# Mutating a helical minibinder against a mycobacterial DUF3418 domain-containing protein

The target, from a Mycobacterium DUF3418 domain-containing protein, has the sequence: PPPAQTDAIADIRAQLNRLLPAGFVTATGPAHLADLNRYLLGIRRRLDGLPRAAQADRDRMQQVHAVRDAYDELVQNLPQPARATADVRDIARQIEELRVSLWAQQLGTPSPVSEQRIYRAIDAVRDRW

The 79-residue minibinder starts as: MSEKEEEIKRFMKNAEENFEILEDIAEILIKAYEDSDEDEGEDYDDDDDDEEAEDLKEWFKDLLGIRLMAALEEFLRSQ

Structure prediction before any mutation:
């Protein structure tokens, strides 16, 4: 396939590995399964549009990657107990909601989501620890 | 009783939908490599695309059959 599709497939594989990690999925509860439904529909919507909108896909992917990189750096610098807190997990959830807002806006998000809100949440965790 | 029963029904419905959507995604991604193979003849470097398609098939088997099933089993066990 074209390089743009290959890059998107790699991003989708990374996304799915985070949503359904290897081994036991002990954090998945009933509420998370409903959220997972919307995230998976977002991926399918992304794939439906990809052939016609490769550059838009790359732009959106770069936006998400920038936020993801900041989140990963935060987590790497946190003490081990802080990594499992609800606030840290909620940032990862907001990144997934950002993906929905970018690729599948019609599905809606339960609450407002934006890059700015995610960066503020990252800063708040960093300031606490 | 009916609140718990409704929770289980909703959980099972969401799980079924997640399996269906994941199967759709798998089909699209696998076809991207298989269709490249199908359109071209032979003596082309299709071995790489065949390997990618097989890797994706194995990966989706793990995703659907092990990871998602484990989450379902954990939920039901907690009932």

The site is largely helical. Target residues Ile9, Leu16, Leu20, Leu33, Leu40, Ile43 and Leu47 offer nonpolar surface to two binder helices, while Arg13, Asn17, Asn37 and Arg44 offer polar partners. All structures here are modeled, and every effect on binding is a prediction rather than a measurement. Mutations are in the binder, and each variant is compared with the parent sequence, the best design up to that point.

## Glutamate 17 to asparagine

In the glutamate 17 to asparagine variant, the binder's predicted hold on the target is essentially unchanged. Both side chains only graze target Asn37 from the first helix, suggesting that the charge matters little. The parent sequence is kept.

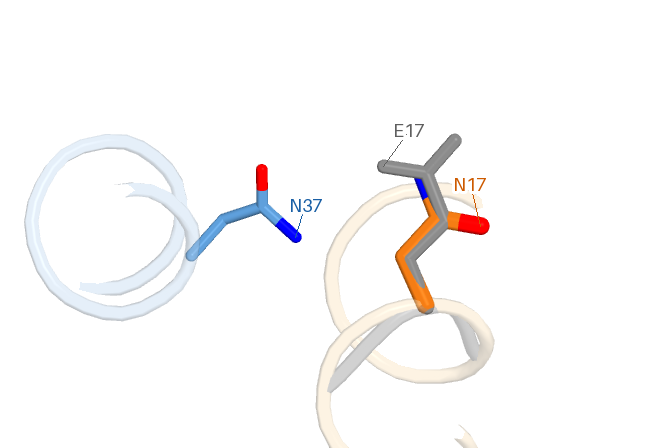
Glutamate 17 (gray) to asparagine (orange) is shown beside target Asn37 (blue). Throughout, dashed lines are the polar contacts of just the one model drawn; the text goes by what most predictions agree on, which may be fewer bonds.

## Phenylalanine 75 to leucine

If phenylalanine 75 is changed to leucine, predicted binding goes down. On the second helix, the ring brushes target Pro30, whereas leucine finds no lasting partner. So faint a contact does not readily explain the decline. Phenylalanine stays.

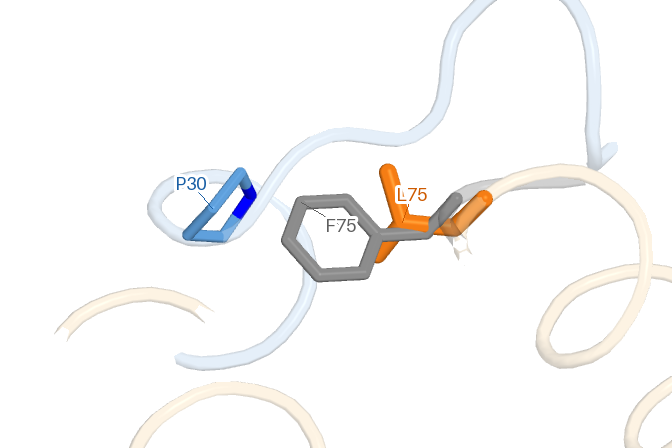
Phenylalanine 75 to leucine is shown with target Pro30.

## Glutamate 7 to glutamine and leucine 56 to tyrosine

With glutamate 7 to glutamine and leucine 56 to tyrosine, the modeled binder appears to bind far less tightly. Position 7 loses a marginal contact with target Pro30. Tyrosine keeps leucine's contact with target Arg13 and adds Ile9, while binder Asp55 gains a salt bridge to that arginine. These added contacts leave the loss unexplained, and neither mutation is kept.

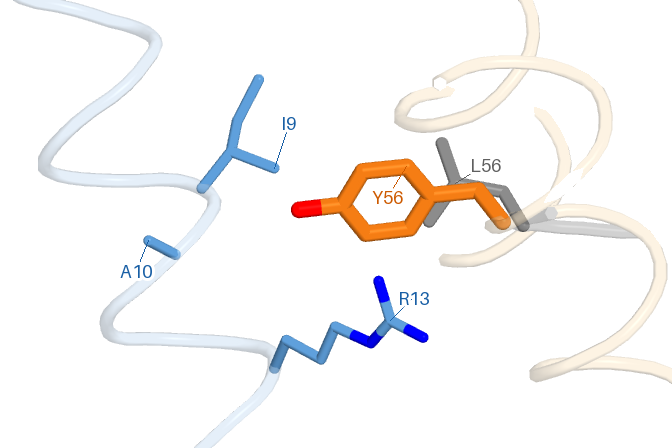
Leucine 56 to tyrosine is shown with target Ile9, Ala10 and Arg13.

## Glutamate 17 to glycine and alanine 32 to glycine

Changing glutamate 17 and alanine 32 to glycine is expected to leave the binder less able to bind. Position 17 still skims target Asn37, but position 32 loses its slight contact with target Pro1. Glycine favors flexibility, so the pair may destabilize the first helix. Both are discarded.

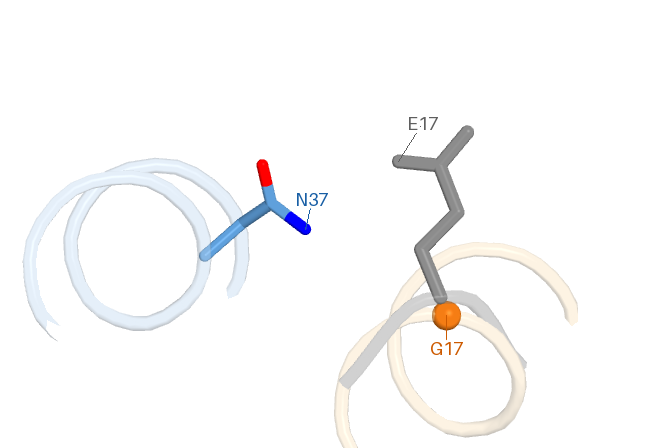
Glutamate 17 to glycine is shown with target Asn37.

## Leucine 72 to methionine

In the leucine 72 to methionine variant, the computed hold on the target is about the same. Neither residue consistently reaches the target from the second helix, which may explain why this nonpolar exchange is tolerated. Leucine is retained.

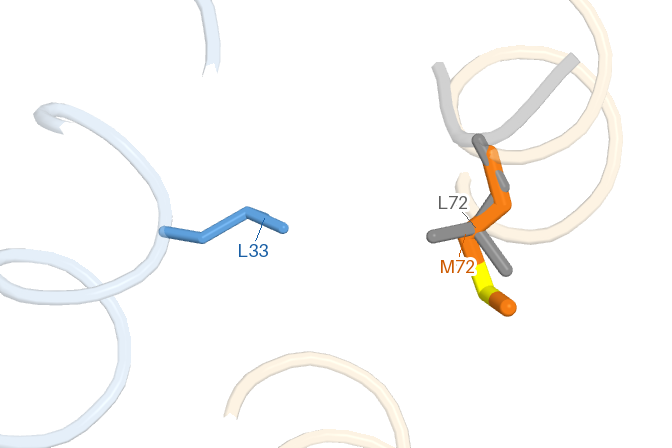
Leucine 72 to methionine is shown with target Leu33.

## Leucine 29 to arginine and glutamate 52 to lysine

If leucine 29 is changed to arginine and glutamate 52 to lysine, predicted binding drops sharply, and the binder cannot be placed reliably. In the parent sequence, Leu29 rests against target Ile9 and Leu47, while Glu52 lies just within reach of target Arg13. Burying a charge is a likely cost, and lysine may also repel Arg13, but the effects cannot be separated. Neither is adopted.

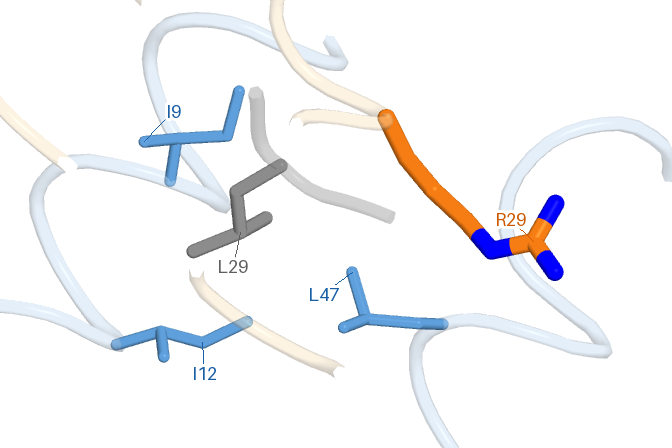
Leucine 29 to arginine is overlaid on the earlier pose, with target Ile9, Ile12 and Leu47.

## Serine 36 to valine and glutamate 52 to aspartate

With serine 36 to valine and glutamate 52 to aspartate, the binder is predicted to bind less tightly. Valine meets target Pro1 more fully than serine does, but the shorter aspartate loses the faint contact with target Arg13. That loss, or valine's modest helix propensity, could be responsible. The parent sequence stands.

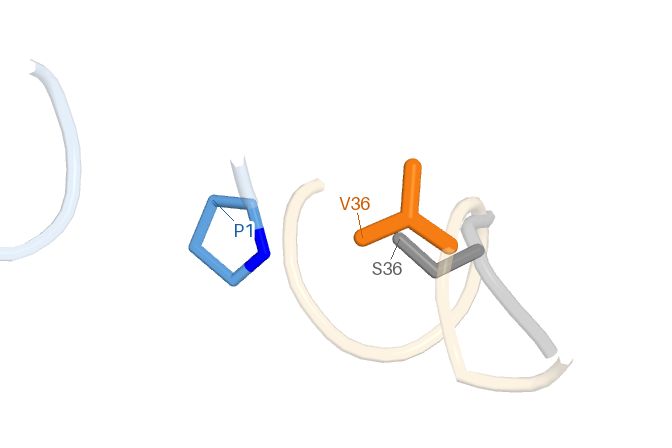
Serine 36 to valine is shown with target Pro1.

## Alanine 32 to glycine and leucine 68 to threonine

The variant combining alanine 32 to glycine and leucine 68 to threonine is expected to be less able to bind. Light contacts with target Pro1 and Leu20, respectively, disappear, and binder Trp59 loses its packing and hydrogen bond with target Asn17. Both replacements suit helices less well and may loosen the scaffold. Neither is kept.

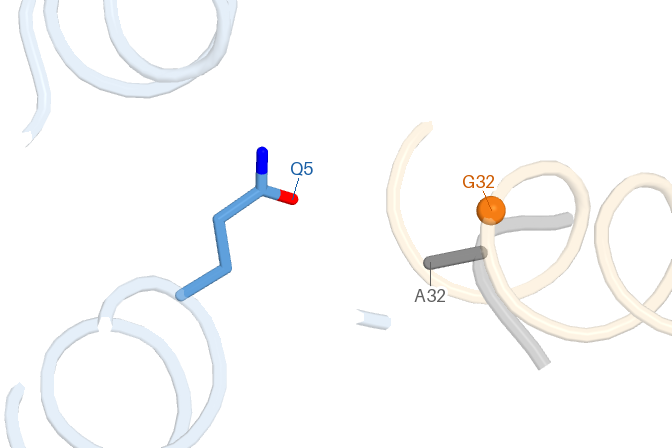
Alanine 32 to glycine is shown with target Gln5.

## Tryptophan 59 to glutamine

In the tryptophan 59 to glutamine variant, the predicted hold is far weaker, and no dependable bound arrangement emerges. From the second helix, tryptophan spans target Arg13, Leu16 and Asn17 and hydrogen bonds to the last. Glutamine can also form hydrogen bonds, so the broad aromatic surface is probably what it fails to replace. Tryptophan stays.

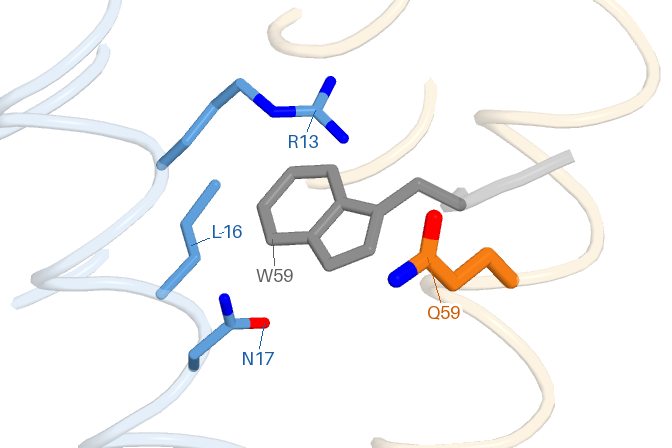
Tryptophan 59 to glutamine is shown with target Arg13, Leu16 and Asn17.

## Aspartate 24 to glutamate

If aspartate 24 is changed to glutamate, predicted binding stays put. The longer acid preserves the first helix's salt bridge to target Arg44, although it no longer packs against that residue. Either length seems adequate, and aspartate remains.

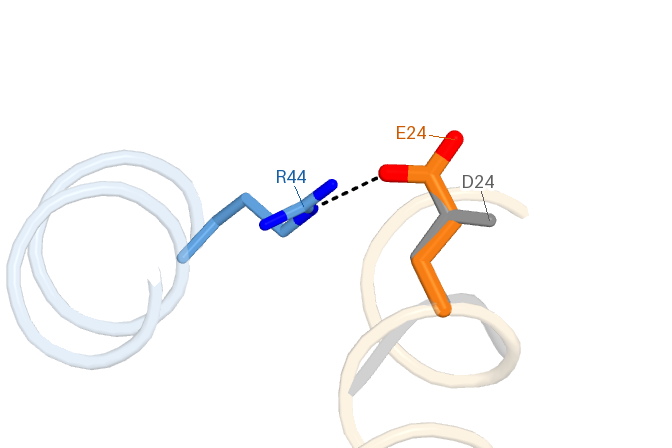
Aspartate 24 to glutamate is shown with target Arg44.

## Asparagine 18 to alanine

With asparagine 18 to alanine, the modeled binder appears to bind more tightly. Asparagine, in the first helix, hydrogen bonds to the backbone of target Leu33 and Asn37 and to the Asn37 side chain, and lies against Leu36, Asn37 and Leu40. Alanine only grazes the last two.

Its neighbors gain, however: binder Asn14 forms a backbone hydrogen bond with target Asn37, and binder Ile21 now packs against the same residue. A small, helix-favoring side chain may let the helix settle while avoiding the cost of stripping water from an amide. This variant becomes the parent sequence.

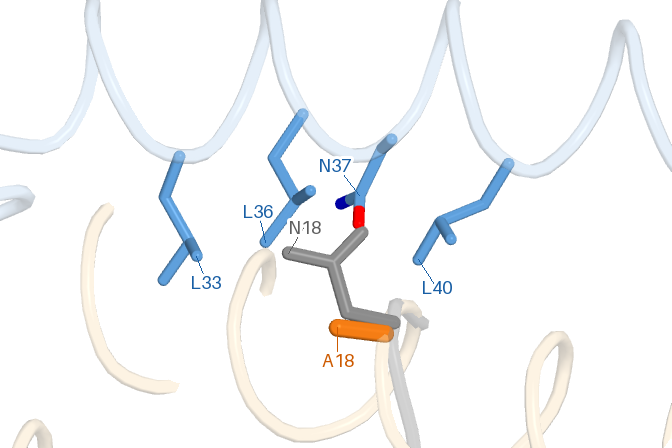
Asparagine 18 to alanine is shown with target Leu33, Leu36, Asn37 and Leu40.

## Arginine 10 to histidine

The arginine 10 to histidine mutation is expected to leave the binder about as able to bind. Arginine's glancing contact with target Pro30 disappears, suggesting that this first-helix position contributes little. The mutation is not carried forward.

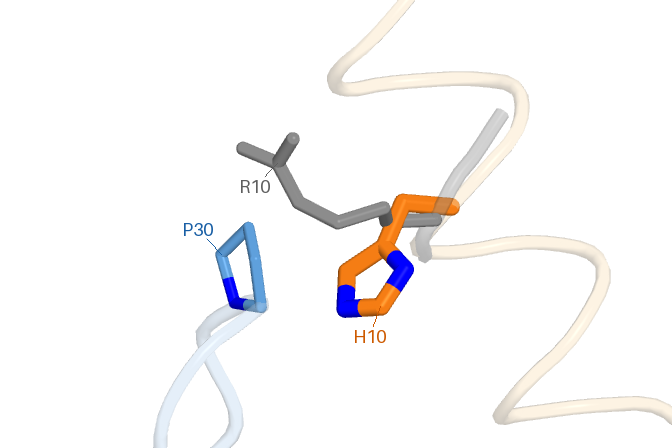
Arginine 10 to histidine is shown with target Pro30.

## Arginine 67 to alanine and leucine 68 to tyrosine

In the variant with arginine 67 to alanine and leucine 68 to tyrosine, the computed hold is weaker. Arginine hydrogen bonds to target Asn17 and the Leu20 backbone, and lies along the loop from Leu20 to Ala22. Alanine retains only the Leu20 packing, while tyrosine loses leucine's slight contact there. The missing hydrogen bonds are a plausible cause, though not an isolated one. Both mutations are dropped.

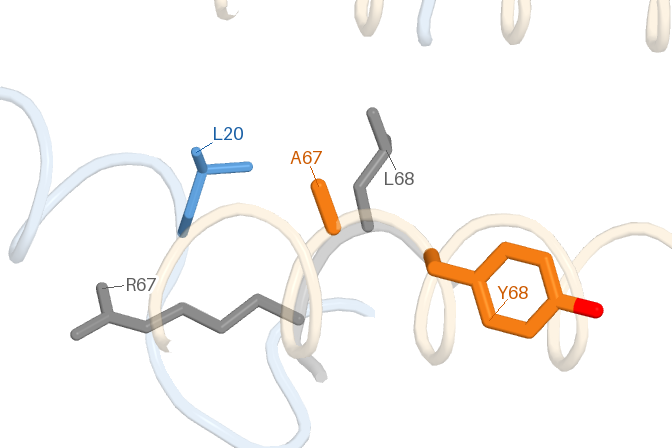
Arginine 67 to alanine and leucine 68 to tyrosine are shown with target Leu20, the old binder overlaid on the new pose.

## Isoleucine 25 to glutamine

If isoleucine 25 is changed to glutamine, predicted binding falls steeply, and the binder's placement becomes uncertain. Isoleucine projects from the first helix onto target Leu40 and Ile43, whose side chains offer an amide no hydrogen-bond partner. This patch probably needs a nonpolar residue, and isoleucine stays.

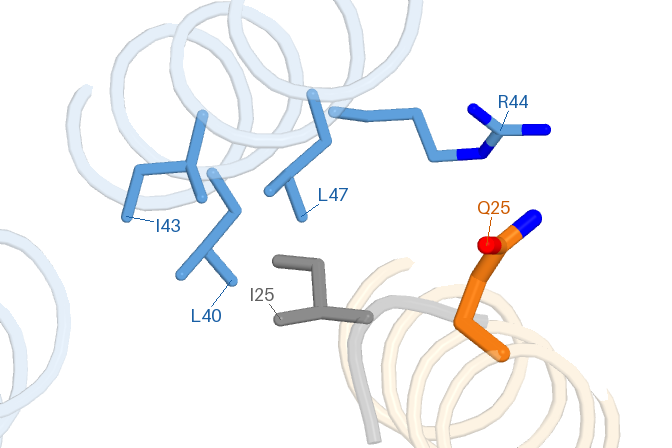
Isoleucine 25 to glutamine is overlaid on the earlier pose, with target Leu40, Ile43, Arg44 and Leu47.

## Isoleucine 25 to lysine and arginine 67 to asparagine

With isoleucine 25 to lysine and arginine 67 to asparagine, the binder is predicted to bind far less tightly, with no trustworthy complex. Lysine would bring charge against target Leu40 and Ile43, and asparagine may be too short to bridge target Asn17 and Leu20. The glutamine result suggests that losing isoleucine could suffice. Neither mutation is retained.

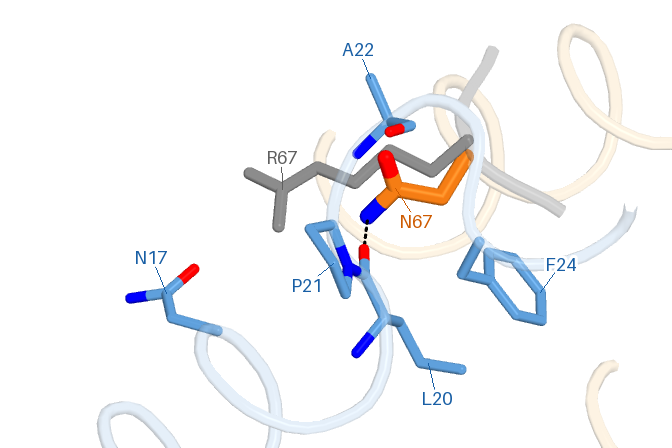
Arginine 67 to asparagine is shown with target Asn17, Leu20, Pro21, Ala22 and Phe24.

## Glutamate 7 to isoleucine

The glutamate 7 to isoleucine variant is expected to bind about as well as the parent sequence. Both side chains rest on target Pro30, and a new contact between binder Glu74 and target Val25 brings no evident benefit. Glutamate is kept.

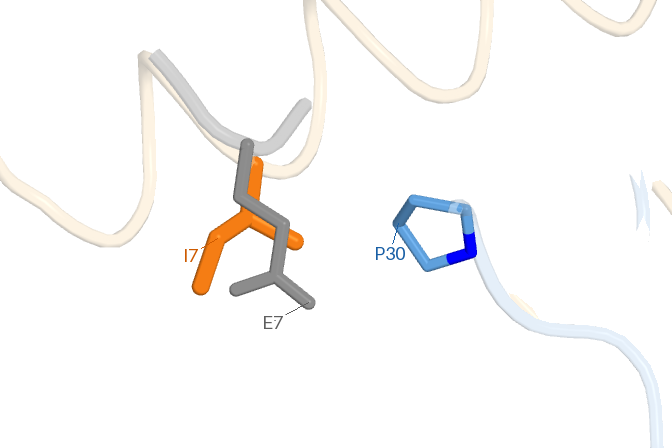
Glutamate 7 to isoleucine is shown with target Pro30.

## Alanine 15 to phenylalanine and isoleucine 21 to leucine

In the variant with alanine 15 to phenylalanine and isoleucine 21 to leucine, the predicted hold is stronger. Direct contacts hardly change: position 15 still skims target Leu33, and position 21 still covers target Asn37, Leu40 and Leu41. Nearby, binder Leu22 gains target Leu16 and binder Ile25 gains target Leu47, although packing against target Pro21, Ala22 and Pro30 is lost.

The nonpolar face may fit more snugly, but neither mutation can be credited alone. Both enter the parent sequence.

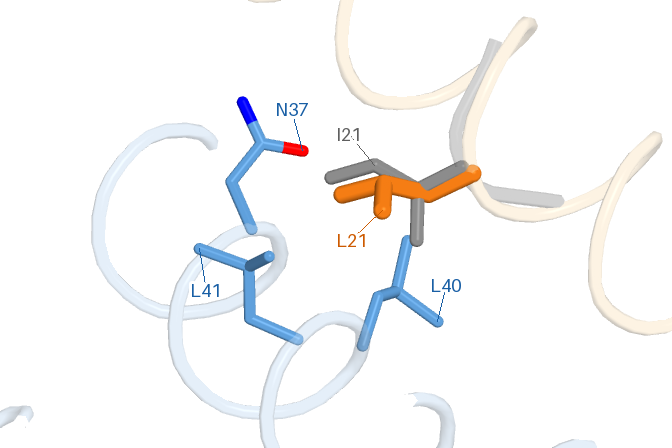
Isoleucine 21 to leucine is shown with target Asn37, Leu40 and Leu41.

## Asparagine 14 to histidine

If asparagine 14 is changed to histidine, computed binding stays roughly level. Histidine preserves the contact with target Leu33 and the backbone hydrogen bond with target Asn37. It also reaches target Pro30 and Ala34, apparently to little effect. Asparagine remains.

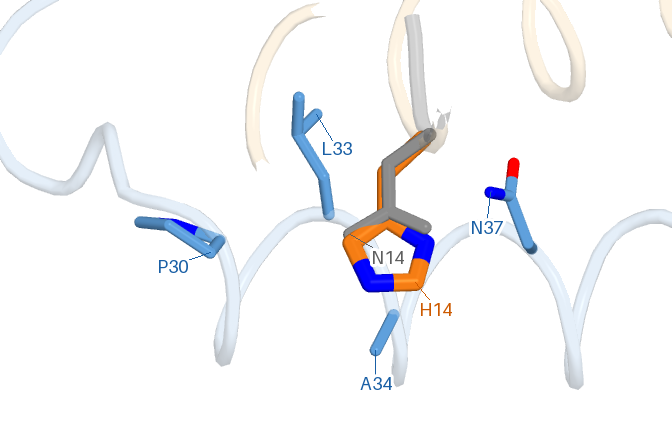
Asparagine 14 to histidine is shown with target Pro30, Leu33, Ala34 and Asn37.

## Phenylalanine 15 to valine and tyrosine 33 to serine

With phenylalanine 15 to valine and tyrosine 33 to serine, the modeled binder appears to bind less tightly. Valine meets target Leu33 more fully, but serine only brushes target Ile9, where tyrosine covers both Pro1 and Ile9. Losing that cover may explain the decline, though removing phenylalanine could also contribute. Neither is kept.

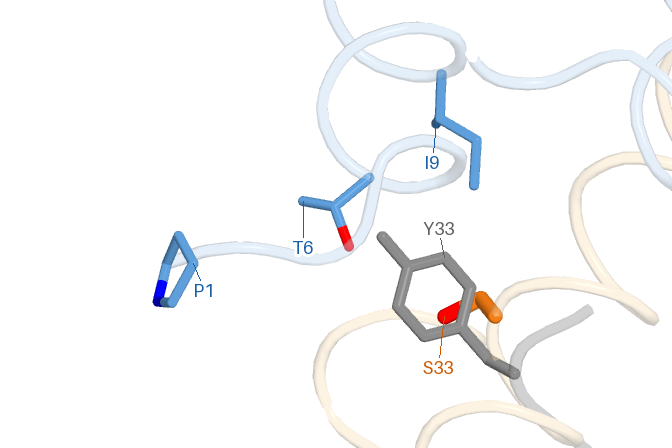
Tyrosine 33 to serine is shown with target Pro1, Thr6 and Ile9.

## What the target wants from a binder

The best design overall carries alanine 15 to phenylalanine, asparagine 18 to alanine and isoleucine 21 to leucine. It is predicted to bind better than the starting design, through a confidently modeled interface.

Its sequence is: MSEKEEEIKRFMKNFEEAFELLEDIAEILIKAYEDSDEDEGEDYDDDDDDEEAEDLKEWFKDLLGIRLMAALEEFLRSQ

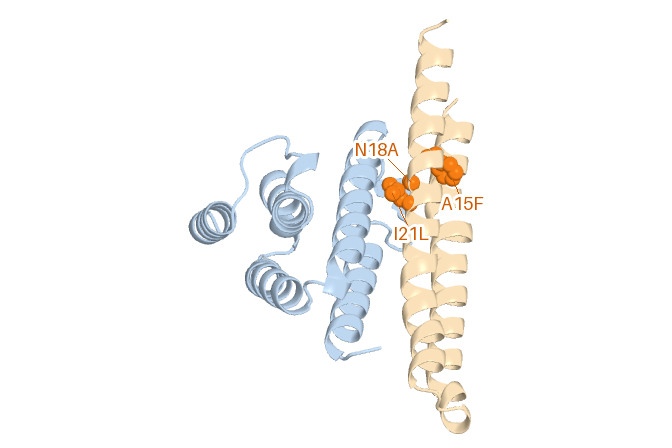
The final complex is shown with the target pale blue, the binder pale orange and the mutated side chains as orange spheres.

The predictions favor an aliphatic stripe on the binder's first helix, with Leu21, Leu22, Ile25 and Leu29 covering the target's leucines and isoleucines. Beside it they prefer alanine to asparagine at position 18, despite the lost hydrogen bonds. On the second helix they favor a broad aromatic residue, Trp59, across target Arg13, Leu16 and Asn17. Paired mutations give less direct support to Phe15, to Tyr33 over target Pro1 and Ile9, and to a long hydrogen-bond donor, Arg67, at target Asn17 and Leu20.

The predictions most clearly disfavor polar replacements for binder Ile25 and Trp59. From paired mutations, they also caution against charge at position 29, tyrosine at 56 and glycine within the first helix. Extra peripheral contacts alone bring no predicted gain.